# Fitting a Helical Minibinder to a Thioesterase Domain

A tyrosine sat on a loop of the target, its large aromatic ring following directly after two tiny alanines. Around it lay several strands and a second, arginine-rich loop. This surface, on a thioesterase domain-containing protein from Actinomycetes, was the site for a 92-residue minibinder.

Target sequence: MARHTYPCPLRWADMDAFGHVNNVVYLRYLEEARVDFIWRLAPGGGSDAFTGGVVVARHEISYLRPLVHRHAPVTIELWVSKIGAAYVTLDYEVKDEDAVYARASTTIVPYDLERGRPRRLTSEEEGFLAKYQENEPSGRDEQPEGAMAV

Starting binder sequence: SDEEFIERLRKTGNPDFKELGEIYLELRSIVRQIKRIRATGKNDKAAREEIARLQKEYVAAMFRMLAVLDKNDDDEAAVDVFFELMGMLFAQ

Here is the predicted structure of the unmutated complex.
């Protein structure tokens, strides 16, 4: 099982007046990581949902530590936390070796652009996403001590 | 028609299918209300606030529908019902 890793360059223009990455800019960083995940790695690169787009239904972001401009990119880890019948939840950490700067979650809905409506994931899409899914059923059933003991 | 489909869901005796159909009718009503406001051509503060309120209600109702589907995500009939309802909603 894997998390997708995206090296995200920090741009001087991304800083606010106090010298920290502007909170709204994190959404663009997450989008860059998501686009890299879908376009570069997804099967066919052009499946109906992924070529025809996905609809972002919701973002949730927790800003844990200020991120200051530096030359080295920050790392964005992206994984799948839920594969539902009609939506997919992606989770993220924006981090380096020293800290987690933000955690986030995005709910996306596969879309059929020709018909203008949501659609099911294909088997290929489910198989791709499952490679990056953290054990959702295990996480739900596990207690902290039980998970550590295993 | 969508009314016939909703009545079939009610007659199944499945409370989740009934609930999916009821939430669909709520979503359809919200879409129709937004369309009526936009058809007036009014873009004053009252019209913008009412559309924003309706959009919040739409999103809340959609997440309620997704929650019902999550209880039934391994039930192919429930998933089929959901996507049929979405097809009807987006044809509005």
């Amino acid at each position: 099982m894997a998390r997708h890793t995206y090296p995200c360059p920090l741009r001087w223009a991304d800083m606010d007046a106090f010298g920290h990455v502007n909170n709204v800019v994190y959404l663009r960083y997450l989008e860059e990581a998501r686009v890299d995940f879908i376009w570069r790695l997804a099967p066919g690169g052009g499946s109906d949902a992924f070529t025809g787009g996905v609809v972002v239904a919701r973002h949730e972001i927790s800003y844990l530590r200020p991120l200051v401009h530096r030359h080295a990119p920050v790392t964005i880890e992206l994984w799948v936390s839920k594969i539902g019948a009609a939506y997919v939840t992606l989770d993220y950490e924006v981090k380096d070796e020293d800290a987690v700067y933000a955690r986030a979650s995005t709910t996306i809905v596969p879309y059929d652009l020709e018909r203008g409506r949501p659609r099911r994931l294909t088997s290929e899409e489910e198989g791709f996403l499952a490679k990056y899914q953290e054990n959702e059923p295990s996480g739900r059933d596990e207690q902290p001590e039980g998970a550590m003991a295993v | 028609s969508d009314e016939e489909f909703i009545e079939r869901l009610r007659k199944t005796g499945n409370p989740d299918f009934k609930e999916l159909g009821e939430i669909y009718l709520e979503l359809r009503s919200i879409v129709r209300q937004i369309k009526r406001i936009r058809a007036t051509g009014k873009n004053d503060k009252a019209a913008r606030e009412e559309i924003a309120r309706l959009q919040k209600e739409y999103v809340a109702a959609m997440f309620r529908m997704l929650a019902v589907l999550d209880k039934n995500d391994d039930d192919e009939a429930a998933v089929d019902v959901f996507f049929e309802l979405m097809g009807m909603l987006f044809a509005q």

Every structure here was modeled, and every verdict on binding was computed from those models, not measured.

The starting binder met the target with helices 3 and 4. On helix 3, F63 rested against target R58, and D70 hydrogen-bonded to the loop tyrosine, Y87. On helix 4, V79, F82, F83, M86 and F90 covered target A85, A86 and the stretch from R117 to R120, while E76 and D80 formed salt bridges with target R120. Each variant was built on the incumbent, the best design up to that point.

## The alanine loop and its neighbors

The first variant combined L69Q and V79L, and its predicted affinity rose sharply. Binder L69 had only grazed target A86, and the glutamine found no steady partner. Binder V79 had touched target A85 and R120, whereas the longer leucine kept only A85.

The whole binder also shifted. Its Y58 now hydrogen-bonded to the backbone of target A57 and lay against R58, and its V59 reached target E60. In exchange, binder D80 lost its salt bridge and F90 left target R117. The closer engagement of helix 3 with the strand plausibly explained the gain, though this variant could not separate the mutations. Both were carried forward.

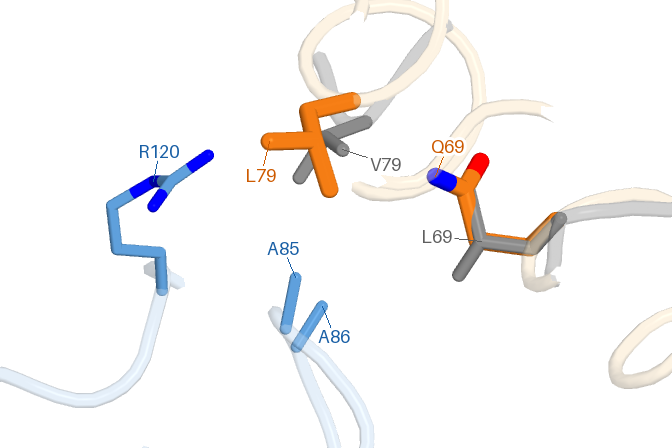
Binder mutations V79L and L69Q near target A85, A86 and R120, with the old binder laid onto the new pose, old side chains in gray, new ones in orange and target residues in blue. These views use one predicted model apiece and draw its polar contacts as dashes; a bond that most other predictions lack is treated as absent in the text.

F82W probably left the binder holding on about as tightly, according to the prediction. The phenylalanine had leaned on target A86. Tryptophan kept that contact, reached target Y87 and added a hydrogen bond to the A86 backbone. Other contacts appeared nearby, while binder D73 lost touch with target A85. The contacts did not explain why these additions brought no benefit, and F82 stayed.

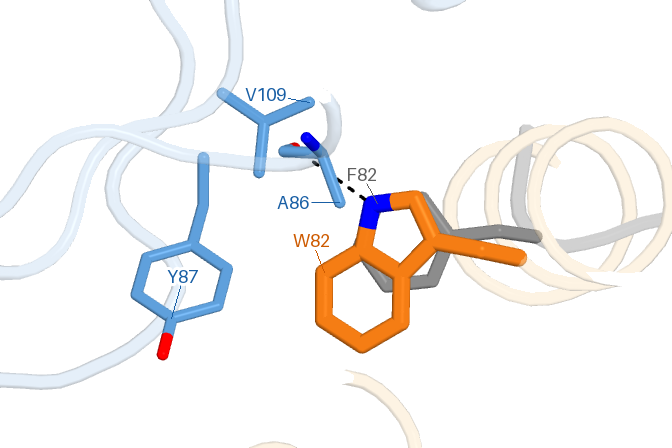
Binder mutation F82W beside target A86, Y87 and V109.

Placed together in the incumbent, Y58E and L79F seemed strongly unfavorable to predicted binding. Binder Y58 had engaged target A57 and R58, and L79 had sat against target A85, but the variant could not be placed on the target with confidence. Losing the tyrosine's ring and hydroxyl might have been responsible, as might crowding the loop with phenylalanine. Neither mutation was kept.

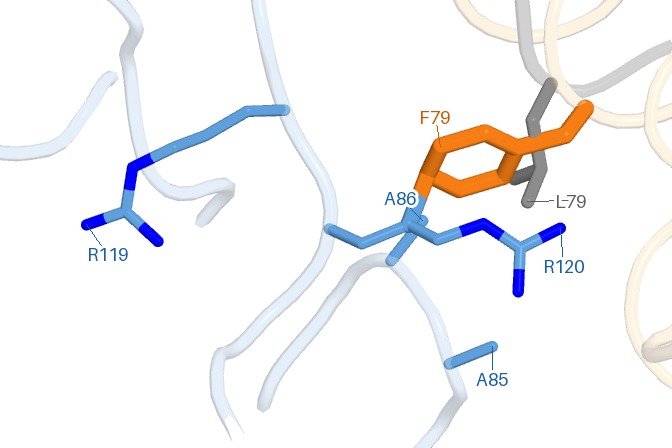
Binder mutation L79F with target A85, A86, R119 and R120.

## Helix 3, the strands and the loop tyrosine

With L66Q and D80N, the modeled complex was likely looser than the incumbent's. Binder L66 had nestled against target Y87 and T107, and glutamine preserved both contacts while adding a hydrogen bond to T107. Binder D80 had only brushed target R117, and asparagine made no lasting contact. Elsewhere, binder Y58 came away from target R58. Burying an amide means stripping water from it, a cost the new bond may not have repaid, although D80N could also have contributed. The pair was dropped.

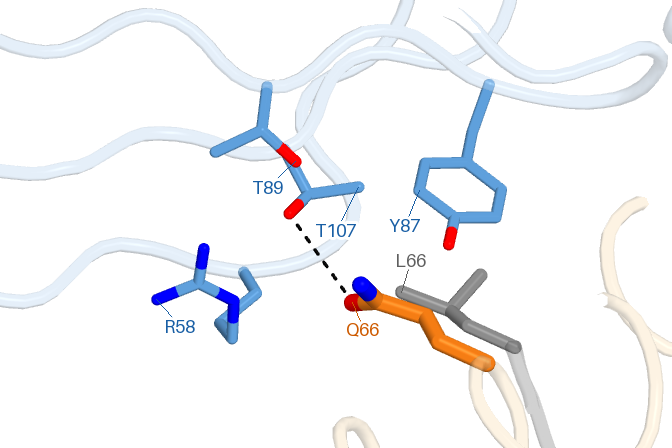
Binder mutation L66Q among target R58, Y87, T89 and T107.

Predicted affinity for the V59N variant went up. The valine had pressed against target E60, whereas asparagine hydrogen-bonded to the backbone of target H59. A small polar side chain presumably suited this polar stretch of strand better than a greasy one beside a carboxylate. N59 joined the incumbent.

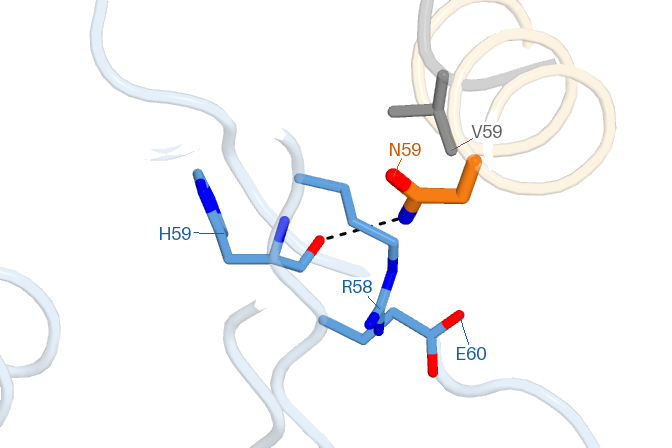
Binder mutation V59N alongside target R58, H59 and E60.

D70I probably left the binder much less tightly attached, by the computed comparison. In the incumbent, the aspartate formed a salt bridge with target K82 and both touched and hydrogen-bonded to target Y87. Isoleucine could supply neither polar interaction, and no reliable bound arrangement emerged. That suggested an anchoring role for D70, which was retained.

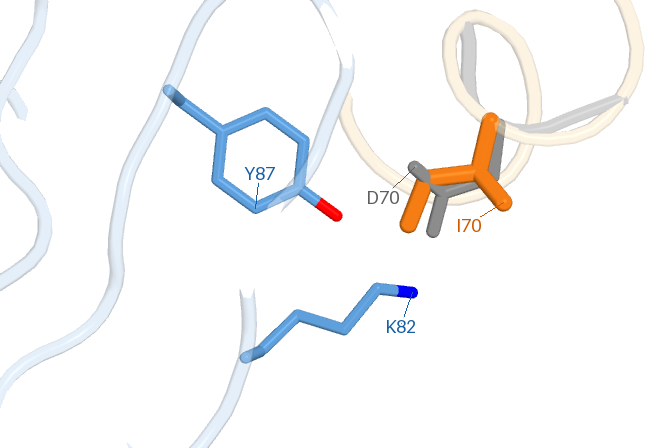
Binder mutation D70I near target K82 and Y87, with the variant laid onto the earlier design's pose.

F63L appeared to favor binding in the model. Leucine lay against target R58, as phenylalanine had, and the visible difference came a helical turn away. Binder N59 traded its bond to the target H59 backbone for hydrogen bonds with target R58 and E60, and also settled against R58. The smaller side chain may have made room for this polar network. L63 was carried forward.

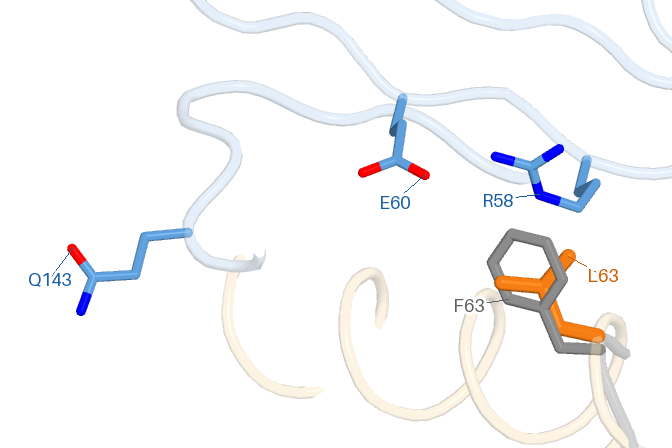
Binder mutation F63L with target R58, E60 and Q143.

The complex bearing L66V was predicted to be looser than the incumbent's. Leucine had spanned target Y87 and T107, but the shorter valine reached only Y87. Together with the earlier glutamine variant, this hinted that the position needed both reach and a nonpolar surface. Valine's poorer fit to helices might also have mattered. L66 stayed.

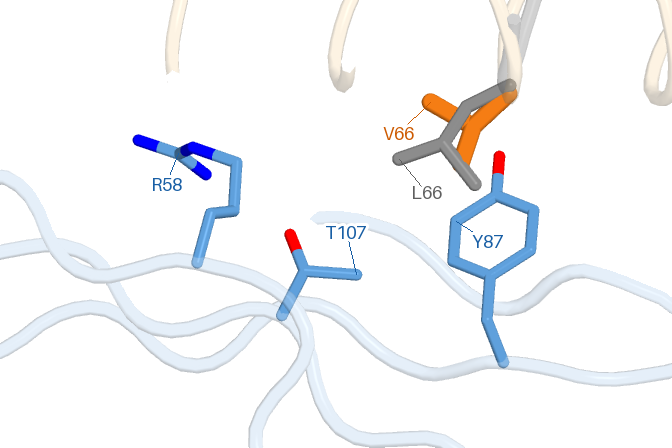
Binder mutation L66V near target R58, Y87 and T107.

## Helix 2

Predicted affinity for the T40S variant stayed about the same. Neither threonine nor serine made steady contact with the target, so removing a methyl group here had little apparent bearing on the interface. The incumbent was unchanged.

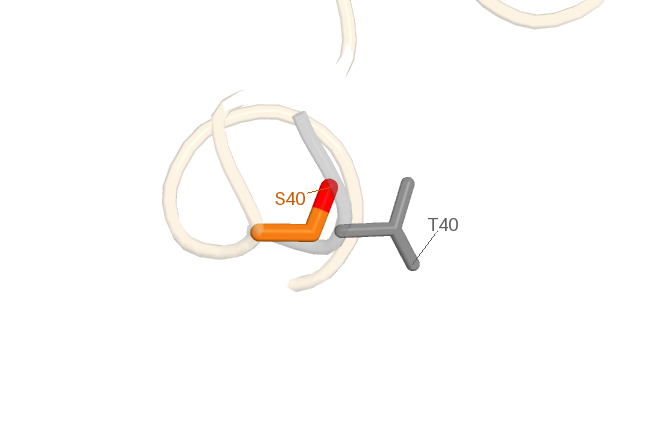
Binder mutation T40S, with no target residue close enough to be drawn.

## Helix 4 and the arginine-rich stretch

E84D probably left the binder's modeled grip just as tight. The glutamate had only skimmed target R117, while the shorter aspartate formed a salt bridge with it. Charged groups give up favorable interactions with water when they pair, which may be why the bridge added little. The mutation was not adopted.

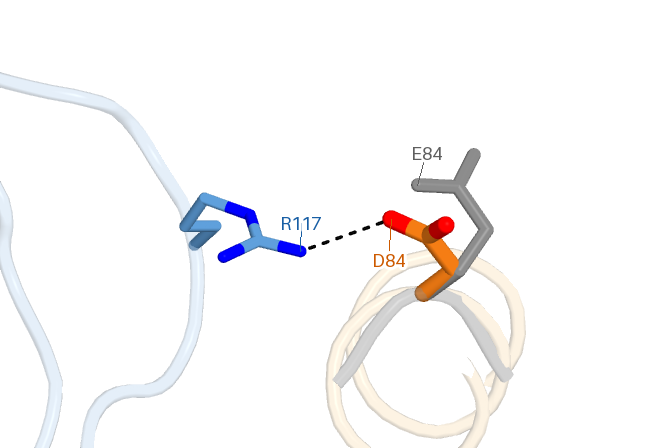
Binder mutation E84D next to target R117.

Combining E76D with E84D seemed inconsequential for predicted binding. Binder D76 preserved the salt bridge that glutamate had made with target R120, and D84 again paired with target R117. The long, flexible arginines could apparently accommodate acids of either length. The incumbent kept both glutamates.

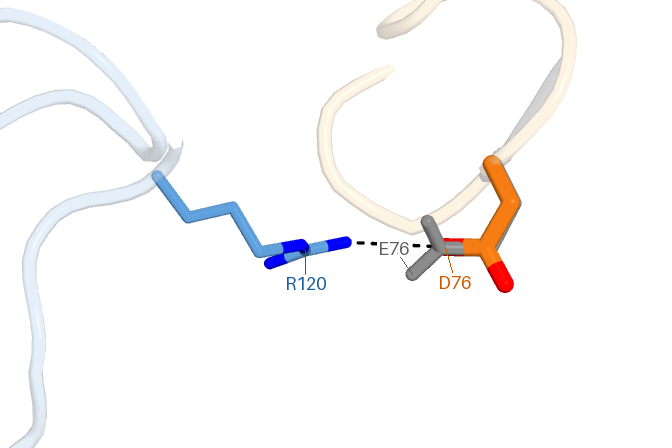
Binder mutation E76D next to target R120.

With M86E, the computed complex was likely looser. Methionine had made only glancing contact with target P118, and glutamate did little more with V109 and P118. Farther away, binder N59 abandoned target R58 and E60 and returned to the H59 backbone, while binder Q69 and D73 picked up contacts with target Y87 and R120, respectively. A charge beside nonpolar residues may have been costly in itself, or may have nudged helix 3 out of position. M86 remained.

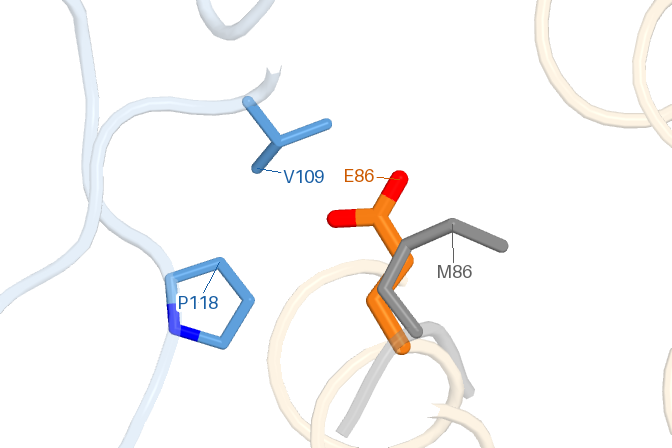
Binder mutation M86E near target V109 and P118.

Predicted affinity for the F90V variant held roughly steady. The phenylalanine had spread across target V55, A57, V109, Y111 and P118, of which valine retained only V55. Meanwhile, binder F82 gained contact with target V109, and binder M86 with target A57. These neighbors perhaps made up for the missing ring. The incumbent kept F90.

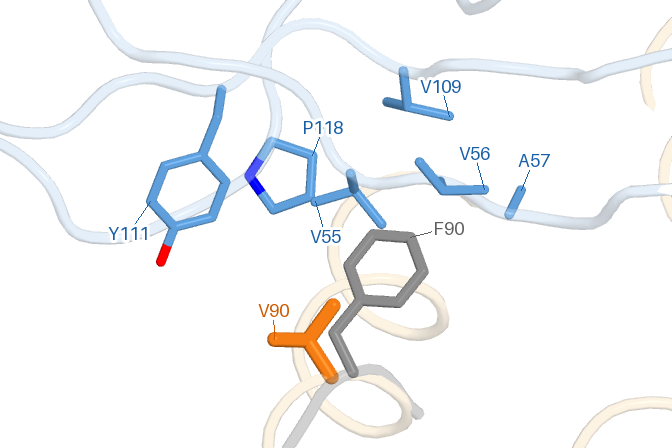
Binder mutation F90V among target V55, V56, A57, V109, Y111 and P118.

## Helix 3 and the loop that follows it

Y58M probably weakened binding, according to the model. The tyrosine had hydrogen-bonded to the backbone of target A57 and rested on R58, while methionine made no consistent contact. Hydrophobic bulk alone seemed a poor substitute for a rigid ring tipped with a hydroxyl. This also fit the earlier variant containing Y58E, without clearing L79F of a share in that result. Y58 stayed.

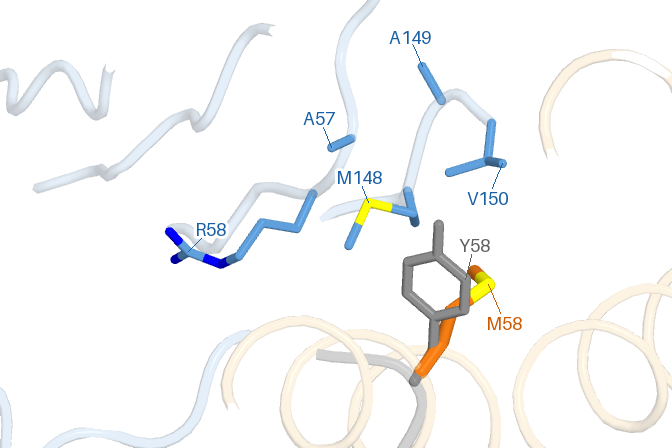
Binder mutation Y58M with target A57, R58, M148, A149 and V150.

D73A and E84D, introduced together, appeared to make no real difference to predicted binding. Binder D73 had sat against target A85, whereas alanine merely brushed A85 and R120, and binder L79 lost its A85 contact too. D84 once more bridged to target R117. Since E84D alone had been neutral, the side chain at binder position 73 seemed to matter little. Neither mutation was kept.

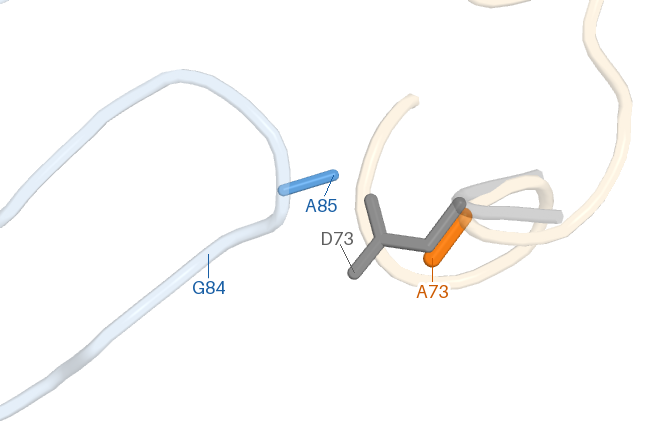
Binder mutation D73A beside target G84 and A85.

The modeled complex bearing Q69L was likely no different in strength from the incumbent's. Glutamine had no steady partner, while the restored leucine touched target Y87, and binder D73 lost contact with target A85. Because undoing L69Q cost nothing apparent, V79L looked like the more probable source of the first variant's gain, although the binder had changed in the meantime. Q69 stayed.

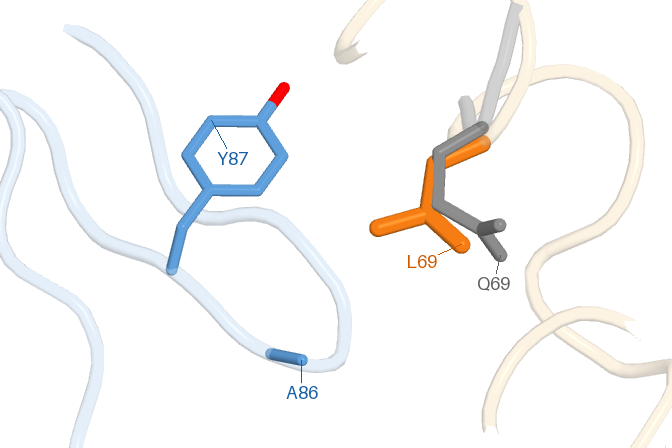
Binder mutation Q69L beside target A86 and Y87.

## The whole interface

The best design carried V59N, F63L, L69Q and V79L. It was predicted to bind far better than the starting binder, and its interface was modeled with confidence.

Final binder sequence: SDEEFIERLRKTGNPDFKELGEIYLELRSIVRQIKRIRATGKNDKAAREEIARLQKEYNAAMLRMLAVQDKNDDDEAALDVFFELMGMLFAQ

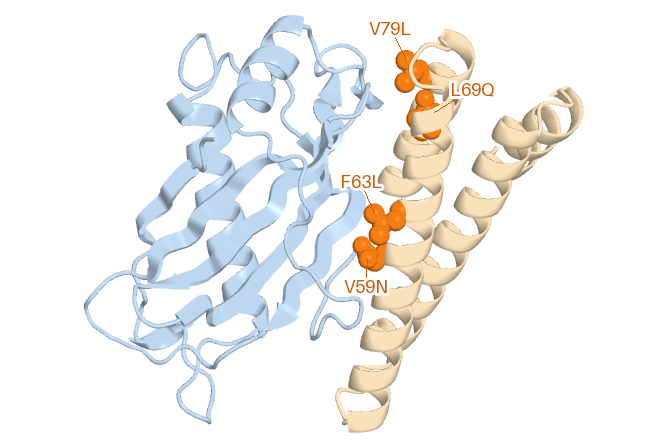
The whole final complex, with the target in pale blue, the binder in pale orange and the side chains that differ from the start as orange spheres.

On helix 3, the predictions favored well-placed polar groups on either side of medium-sized nonpolar ones. At one end, binder Y58 bonded to the backbone of target A57, and N59 to target R58 and E60. At the other, binder D70 engaged target K82 and Y87. Between them, binder M62 and L63 lay against target R58, and L66 spanned target Y87 and T107.

On helix 4, they favored a nonpolar face, with binder L79 on target A85, F82 on A86, and F83 across A86 and the stretch from P118 to R120. There was latitude here: tryptophan served equally well at binder position 82, valine at 90, and either acid at 76. Extra hydrogen bonds and salt bridges did not reliably improve predicted binding.

The predictions argued against replacing the binder's tyrosine at 58 or its acid at 70, shortening its leucine at 66, or putting a negative charge at 86. Less certainly, because each came with another mutation, they also discouraged a polar side chain at 66 and a bulky ring at 79.